The binder covers a mostly helical surface of UPF0145 protein MJ1413 from Methanocaldococcus jannaschii, where many charged side chains lie alongside a few nonpolar ones.

Target sequence: MGGMITTTTPYIEGKKIIKYLGFVHGVASVYVTVKYYEDVKDAYERALRESEDTALIRMVDNAKKLGANAIIGINSNYAMVGEKGDMIMVGIYGTAVVVEEDG

The binder is a 119-residue nanobody with this starting sequence: QVQLVESGGGMVQPGGSLRLSCAASGFTFDSHSMSWVRRAPGKGPEWVSWISASGGDTTYADSVKGRFTISRDNAKNTLYLQMNSLKPEDTALYYCARSYRYHQEYDYWGQGTQVTVSS

A model of the two together, with the target as the first chain:
């Protein structure tokens, strides 16, 4: 995980892109489980955070396999899925690149 | 206040095993993904392993895959690292770290526990 720059922007100030390695993504889904005495809203927010964290690390792992040191243009999509609408699915994607100092 | 306290380090011969623990307090432990990070003498920090908030997903650095197992007990607010088949290159100060946002950064670290693997 350490050393991977991640950004939603198409570039990184002070760096130049020397290689485009391609599209990378991570997808995760997590059931919403309400704990004893827990506010339902808190259960949804906890599941969302876990989905996001998991999707992101999966994307970063995939970028590392390509030899990237940065991912640019990151975007995410969210959906409630499952037969009961009780799962949160998150897809995160971006472009894996190699960057170096500009100048 | 957030506290992360590592324990379980020590001296061990190559091929041996150790189990590290990290006691967490001052925050909602089961709402944060966690990592183990190590710092070998003269080197910068190296990520070792990550576990999701629920414990349902894990990832490992290639250098430890198949030898180390990260786990957590959310009822006890404790993070674990089982280290098997230890090698001299695993010698380092091991930190328990809390992920910041999408685990891109760590906002809180423990004091570390020393693991020394030597003959």
């Amino acid at each position: 995980m350490g050393g991977m720059i991640t950004t939603t922007t198409p570039y990184i100030e002070g760096k130049k892109i020397i290689k485009y390695l391609g599209f990378v993504h991570g997808v995760a889904s997590v059931y919403v489980t309400v704990k004893y005495y827990e506010d339902v809203k808190d259960a949804y927010e906890r599941a969302l955070r876990e989905s996001e964290d998991t999707a992101l690390i999966r994307m970063v792992d995939n970028a590392k396999k390509l030899g990237a040191n940065a991912i640019i243009g990151i975007n995410s999509n969210y959906a409630m899925v499952g037969e009961k609408g009780d799962m949160i699915m998150v897809g995160i994607y971006g472009t894996a690149v190699v960057v170096e100092e500009d100048g | 206040q957030v506290q992360l306290v590592e324990s379980g380090g020590g001296m061990v011969q190559p091929g041996g095993s150790l189990r590290l623990s990290c006691a967490a307090s001052g925050f909602t432990f089961d709402s944060h993904s966690m990592s183990w990070v190590r710092r070998a003498p003269g080197k910068g920090p190296e990520w070792v392993s990550w576990i999701s908030a629920s414990g349902g997903d894990t990832t490992y650095a290639d250098s430890v895959k198949g030898r180390f197992t990260i786990s957590r007990d959310n009822a006890k607010n404790t993070l674990y690292l089982q280290m098997n088949s230890l090698k001299p290159e695993d010698t380092a100060l091991y930190y328990c770290a809390r992920s910041y946002r999408y685990h891109q950064e760590y906002d809180y670290w423990g004091q570390g526990t020393q693991v020394t693997v030597s003959s």

All structures and binding effects described here are computed predictions, not measurements. Residues are numbered sequentially along each chain, not by an antibody scheme. Each design is compared with the reference, the best design up to that point.

The first design changes tyrosine 102 to serine in the binder's CDR3. The starting nanobody has no reliable placement on the target, so the tyrosine's contacts are unknown. The variant probably binds about as strongly, and the reference stays. Its placement is also uncertain, leaving no contacts to interpret.

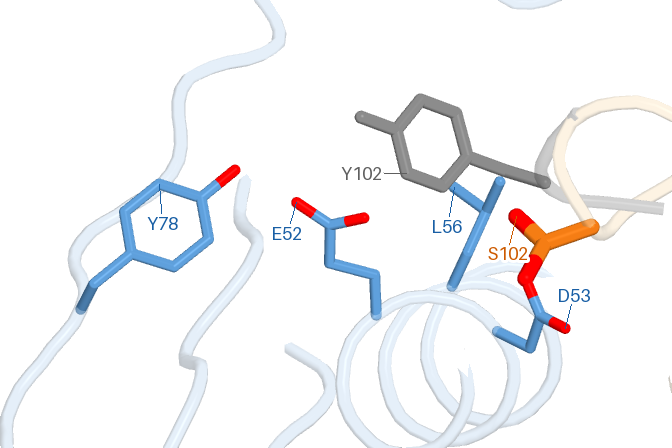
Tyrosine 102 (gray) to serine (orange), with target Glu52, Asp53, Leu56 and Tyr78 in blue. Only one of the repeated predictions is pictured each time, with dashes for its possible hydrogen bonds; the description keeps to bonds found in a majority of the models.

In CDR2, binder threonine 59, whose contacts are likewise unknown, changes to leucine. The predicted hold on the target is far tighter, and this design becomes the reference. The complex is now well defined, with the leucine against target Ile57 and Asp61. A larger nonpolar side chain probably helps by covering the isoleucine.

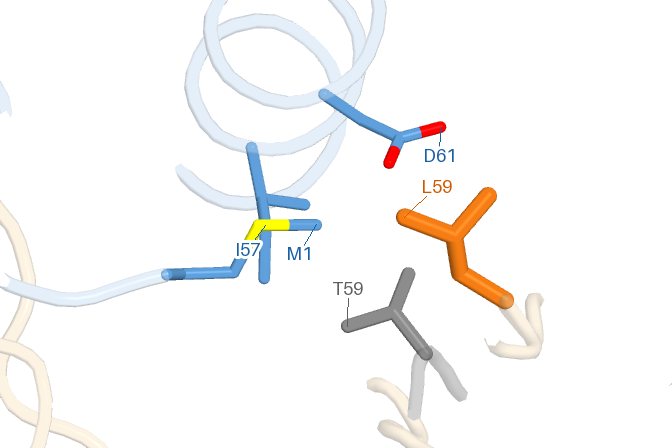
Threonine 59 to leucine, with target Met1, Ile57 and Asp61.

The next design changes tryptophan 50 to histidine in CDR2, where the indole rests on target Thr54 and Ile57. The change is predicted to reduce affinity and is dropped. The binder loses its defined placement, perhaps because the smaller, more polar ring covers this patch poorly.

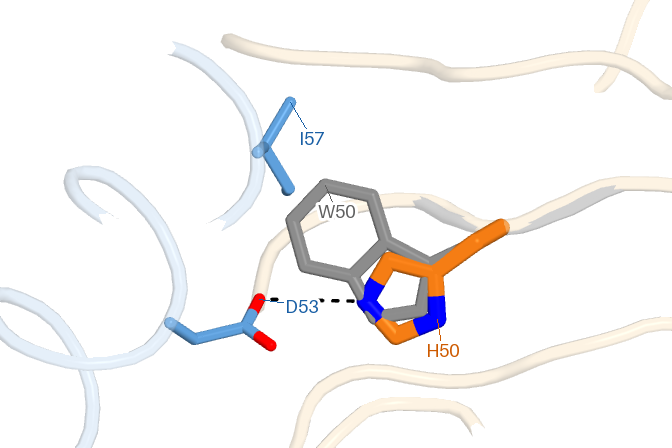
Tryptophan 50 to histidine, with the old binder overlaid on the new pose and target Asp53 and Ile57 shown.

Alanine 53 to isoleucine alters a CDR2 residue that only grazes target Glu50. The prediction is a large loss for binding, so alanine stays. No dependable arrangement emerges; the branched side chain may be too bulky for this part of the loop.

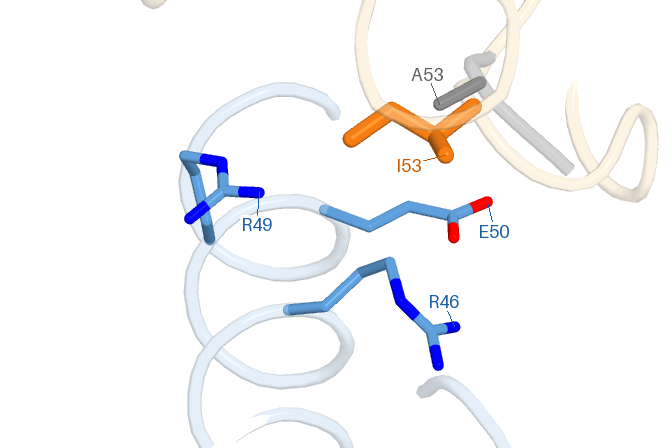
Alanine 53 to isoleucine, with target Arg46, Arg49 and Glu50.

Tryptophan 50 to tyrosine again replaces the binder ring lying on target Thr54 and Ile57. Taken on its own, this change appears to favor binding greatly in the model, and it joins Leu59 in the reference. The tyrosine contacts target Asp53, Thr54 and Ile57 and hydrogen-bonds to both the backbone and side chain of Thr54. Binder framework residue Trp47 also settles against target Ile57. Tyrosine likely suits the site because it keeps an aromatic face while placing a hydroxyl within reach of the threonine.

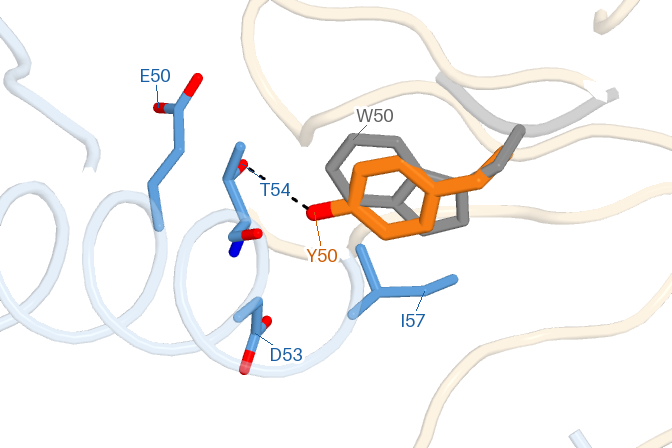
Tryptophan 50 to tyrosine, with target Glu50, Asp53, Thr54 and Ile57.

In CDR1, serine 31 to methionine replaces a residue in marginal contact with target Lys35 and Arg46. The variant is expected to keep roughly the affinity of the reference and is not carried forward. Methionine lies along target Arg46 and Arg49, binder His32 hydrogen-bonds to that Arg49, and binder Tyr102 contacts and hydrogen-bonds to target Glu52. Why these additions bring no clear benefit is not evident.

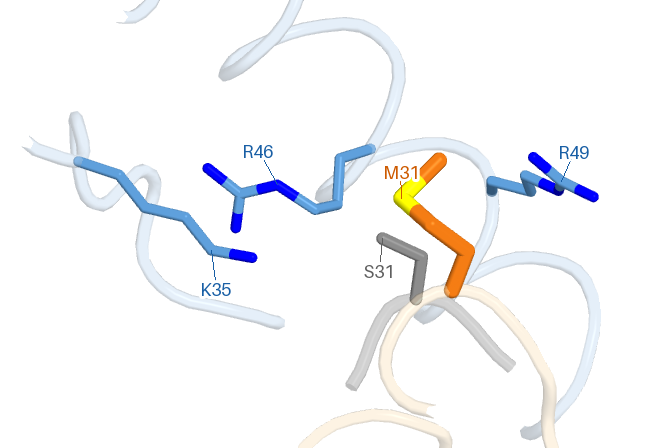
Serine 31 to methionine, with target Lys35, Arg46 and Arg49.

Serine 31 to phenylalanine starts from the same light contact with target Lys35 and Arg46. This variant is predicted to bind less strongly and is set aside. The ring meets only target Arg46. Binder Asp30 and His32 gain hydrogen bonds to target Tyr37 and Arg49, respectively, but binder Asp57 approaches the like-charged target Glu50, and binder Asp62 loses its salt bridge to target Lys65. The limited packing may not repay those electrostatic costs.

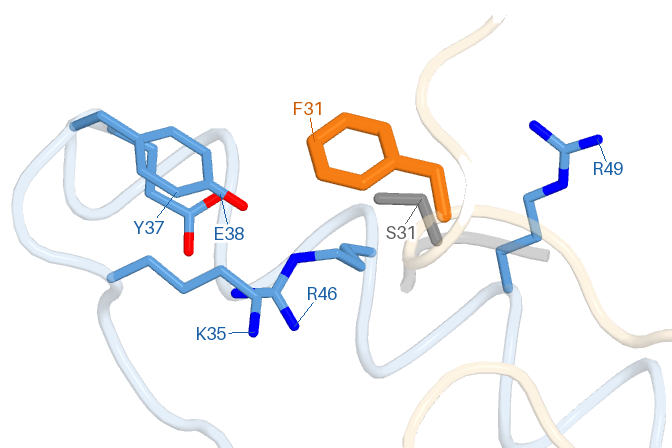
Serine 31 to phenylalanine, with target Lys35, Tyr37, Glu38, Arg46 and Arg49.

Serine 52 to tyrosine changes a CDR2 residue that touches and hydrogen-bonds to target Glu50. The modelled hold is far looser, and serine is retained. The binder can no longer be placed reliably, which suggests that a large ring cannot fit where the short hydroxyl meets the carboxylate.

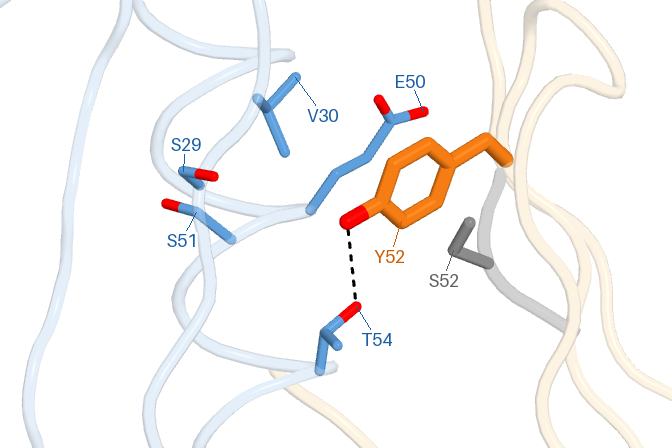
Serine 52 to tyrosine, with target Ser29, Val30, Glu50, Ser51 and Thr54.

Another design changes binder serine 31 to tryptophan, at the position that brushes target Lys35 and Arg46. The change is computed to enhance affinity and enters the reference. The indole spreads across target Asp42, Glu45, Arg46 and Arg49, and binder Tyr102 gains a hydrogen bond to target Glu52, although binder Asp57 again nears target Glu50. Broad coverage of the helix is the likely advantage, since neither methionine nor phenylalanine reaches its Asp42 or Glu45.

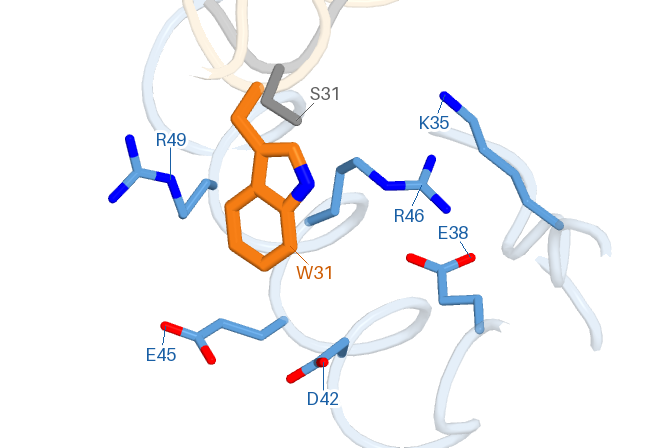
Serine 31 to tryptophan, with target Asp42, Glu45, Arg46 and Arg49.

Tyrosine 50 to histidine replaces the binder side chain that hydrogen-bonds to target Thr54 and rests on it and Ile57. The calculation points to a large loss for binding, and the reference stands. As with the earlier histidine, no settled complex results. The shorter ring probably cannot reproduce the reach or packing of tyrosine.

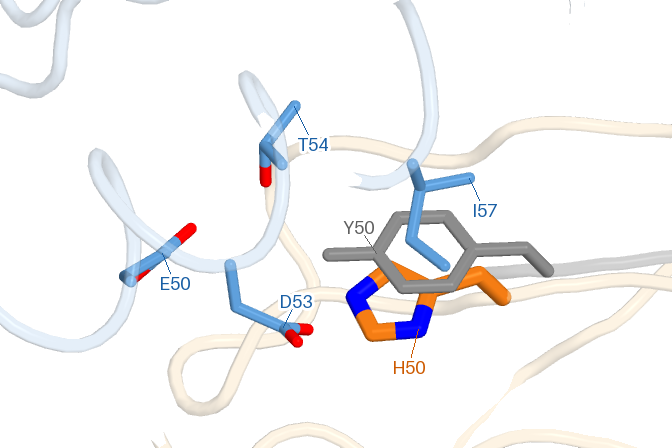
Tyrosine 50 to histidine, with target Glu50, Asp53, Thr54 and Ile57.

Serine 54 to alanine alters a CDR2 residue that hydrogen-bonds to target Glu50 through both backbone and side chain. By itself, the change is predicted to disfavor binding strongly, and it is not kept. The binder's position becomes uncertain. Because alanine lacks only the hydroxyl, that group's bond to the glutamate is probably important.

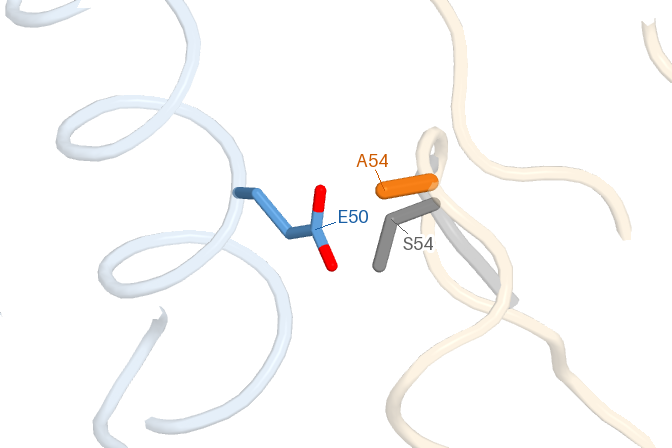
Serine 54 to alanine, with target Glu50.

Tyrosine 50 to arginine revisits the binder residue bonded to target Thr54 and lying against Ile57. The variant is expected to lose much of its affinity, so tyrosine remains. Its placement is unresolved; a flexible, charged side chain is plausibly a poor substitute for a ring on this partly nonpolar patch.

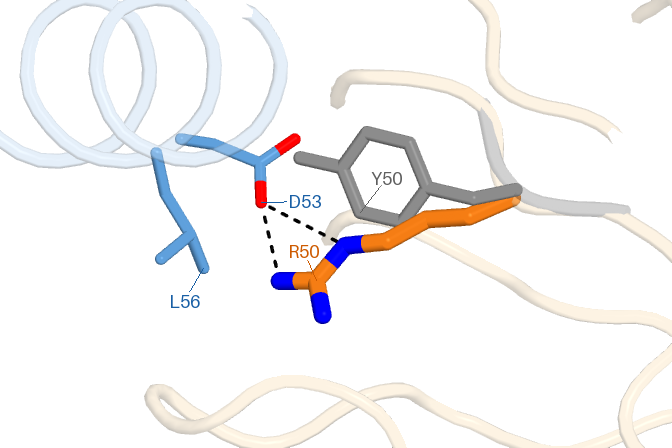
Tyrosine 50 to arginine, with the old binder overlaid on the new pose and target Asp53 and Leu56 shown.

Aspartate 57 to asparagine neutralizes a CDR2 residue that touches target Thr54 and forms a salt bridge with target Arg58, while sitting near the like-charged Glu50. The variant is predicted to bind far less strongly and is dropped. Asparagine keeps the threonine contact but offers the arginine only a hydrogen bond. Binder Arg101 gains packing against target Glu52 and Asp53, and binder Gln104 against target Met1, whereas binder Trp31 leaves target Asp42, Glu45 and Arg46. The salt bridge seems to outweigh the nearby repulsion and may help orient the whole binder.

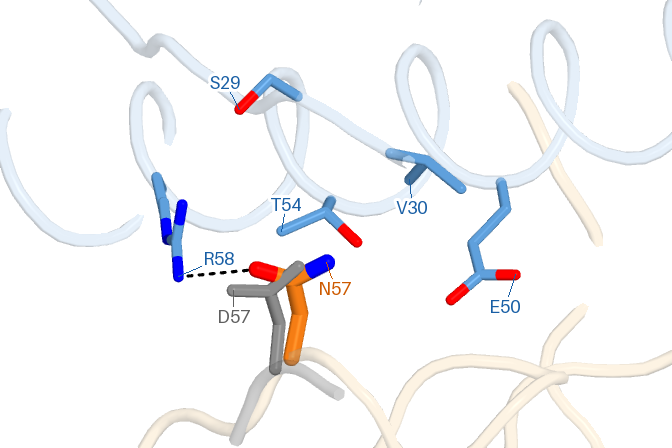
Aspartate 57 to asparagine, with target Glu50, Thr54 and Arg58.

Tryptophan 31 to glutamate replaces the CDR1 ring spanning target Asp42, Glu45, Arg46 and Arg49. The computed hold is looser, and tryptophan stays. Glutamate forms salt bridges with target Lys35 and Arg46 and rests against the latter, but lies near the acidic Glu38. Among other shifts, binder His103 gains a hydrogen bond to the backbone of target Asp53, and binder Arg101 leaves target Arg49. The new charge pairs apparently do not make up for the indole's broad contact.

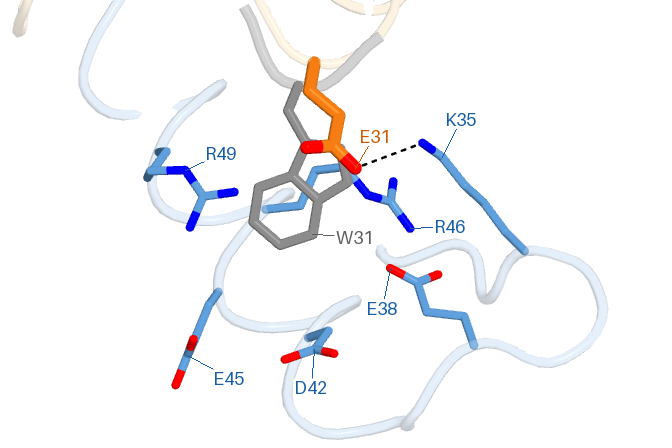
Tryptophan 31 to glutamate, with target Lys35, Glu38, Asp42, Glu45, Arg46 and Arg49.

The best design of the series combines serine 31 to tryptophan, tryptophan 50 to tyrosine and threonine 59 to leucine. It ranks far above the start and has a well-defined predicted interface.

Its sequence is: QVQLVESGGGMVQPGGSLRLSCAASGFTFDWHSMSWVRRAPGKGPEWVSYISASGGDTLYADSVKGRFTISRDNAKNTLYLQMNSLKPEDTALYYCARSYRYHQEYDYWGQGTQVTVSS

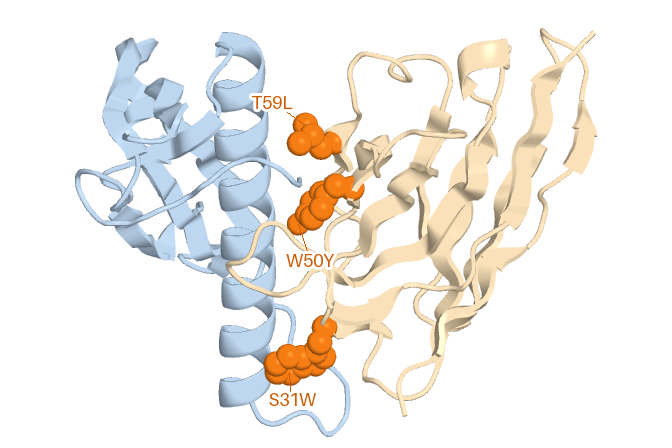
The final complex, with the target pale blue, the binder pale orange and the changed side chains Trp31, Tyr50 and Leu59 as orange spheres.

The predictions favor a binder that covers target Ile57 with nonpolar and aromatic side chains, here Leu59, Trp47 and Tyr50, with the tyrosine also hydrogen-bonding to target Thr54. They favor a broad tryptophan ring at binder position 31, where methionine brings no clear gain and phenylalanine and glutamate fall short. Around target Glu50 they prefer small residues, namely binder Ser52, Ala53 and Ser54, with the hydroxyls intact. Opposite target Arg58 they prefer the negative charge of binder Asp57. The binder changes they most disfavor are added bulk at 52 or 53, histidine or arginine at 50, removal of the hydroxyl at 54 and loss of the charge at 57.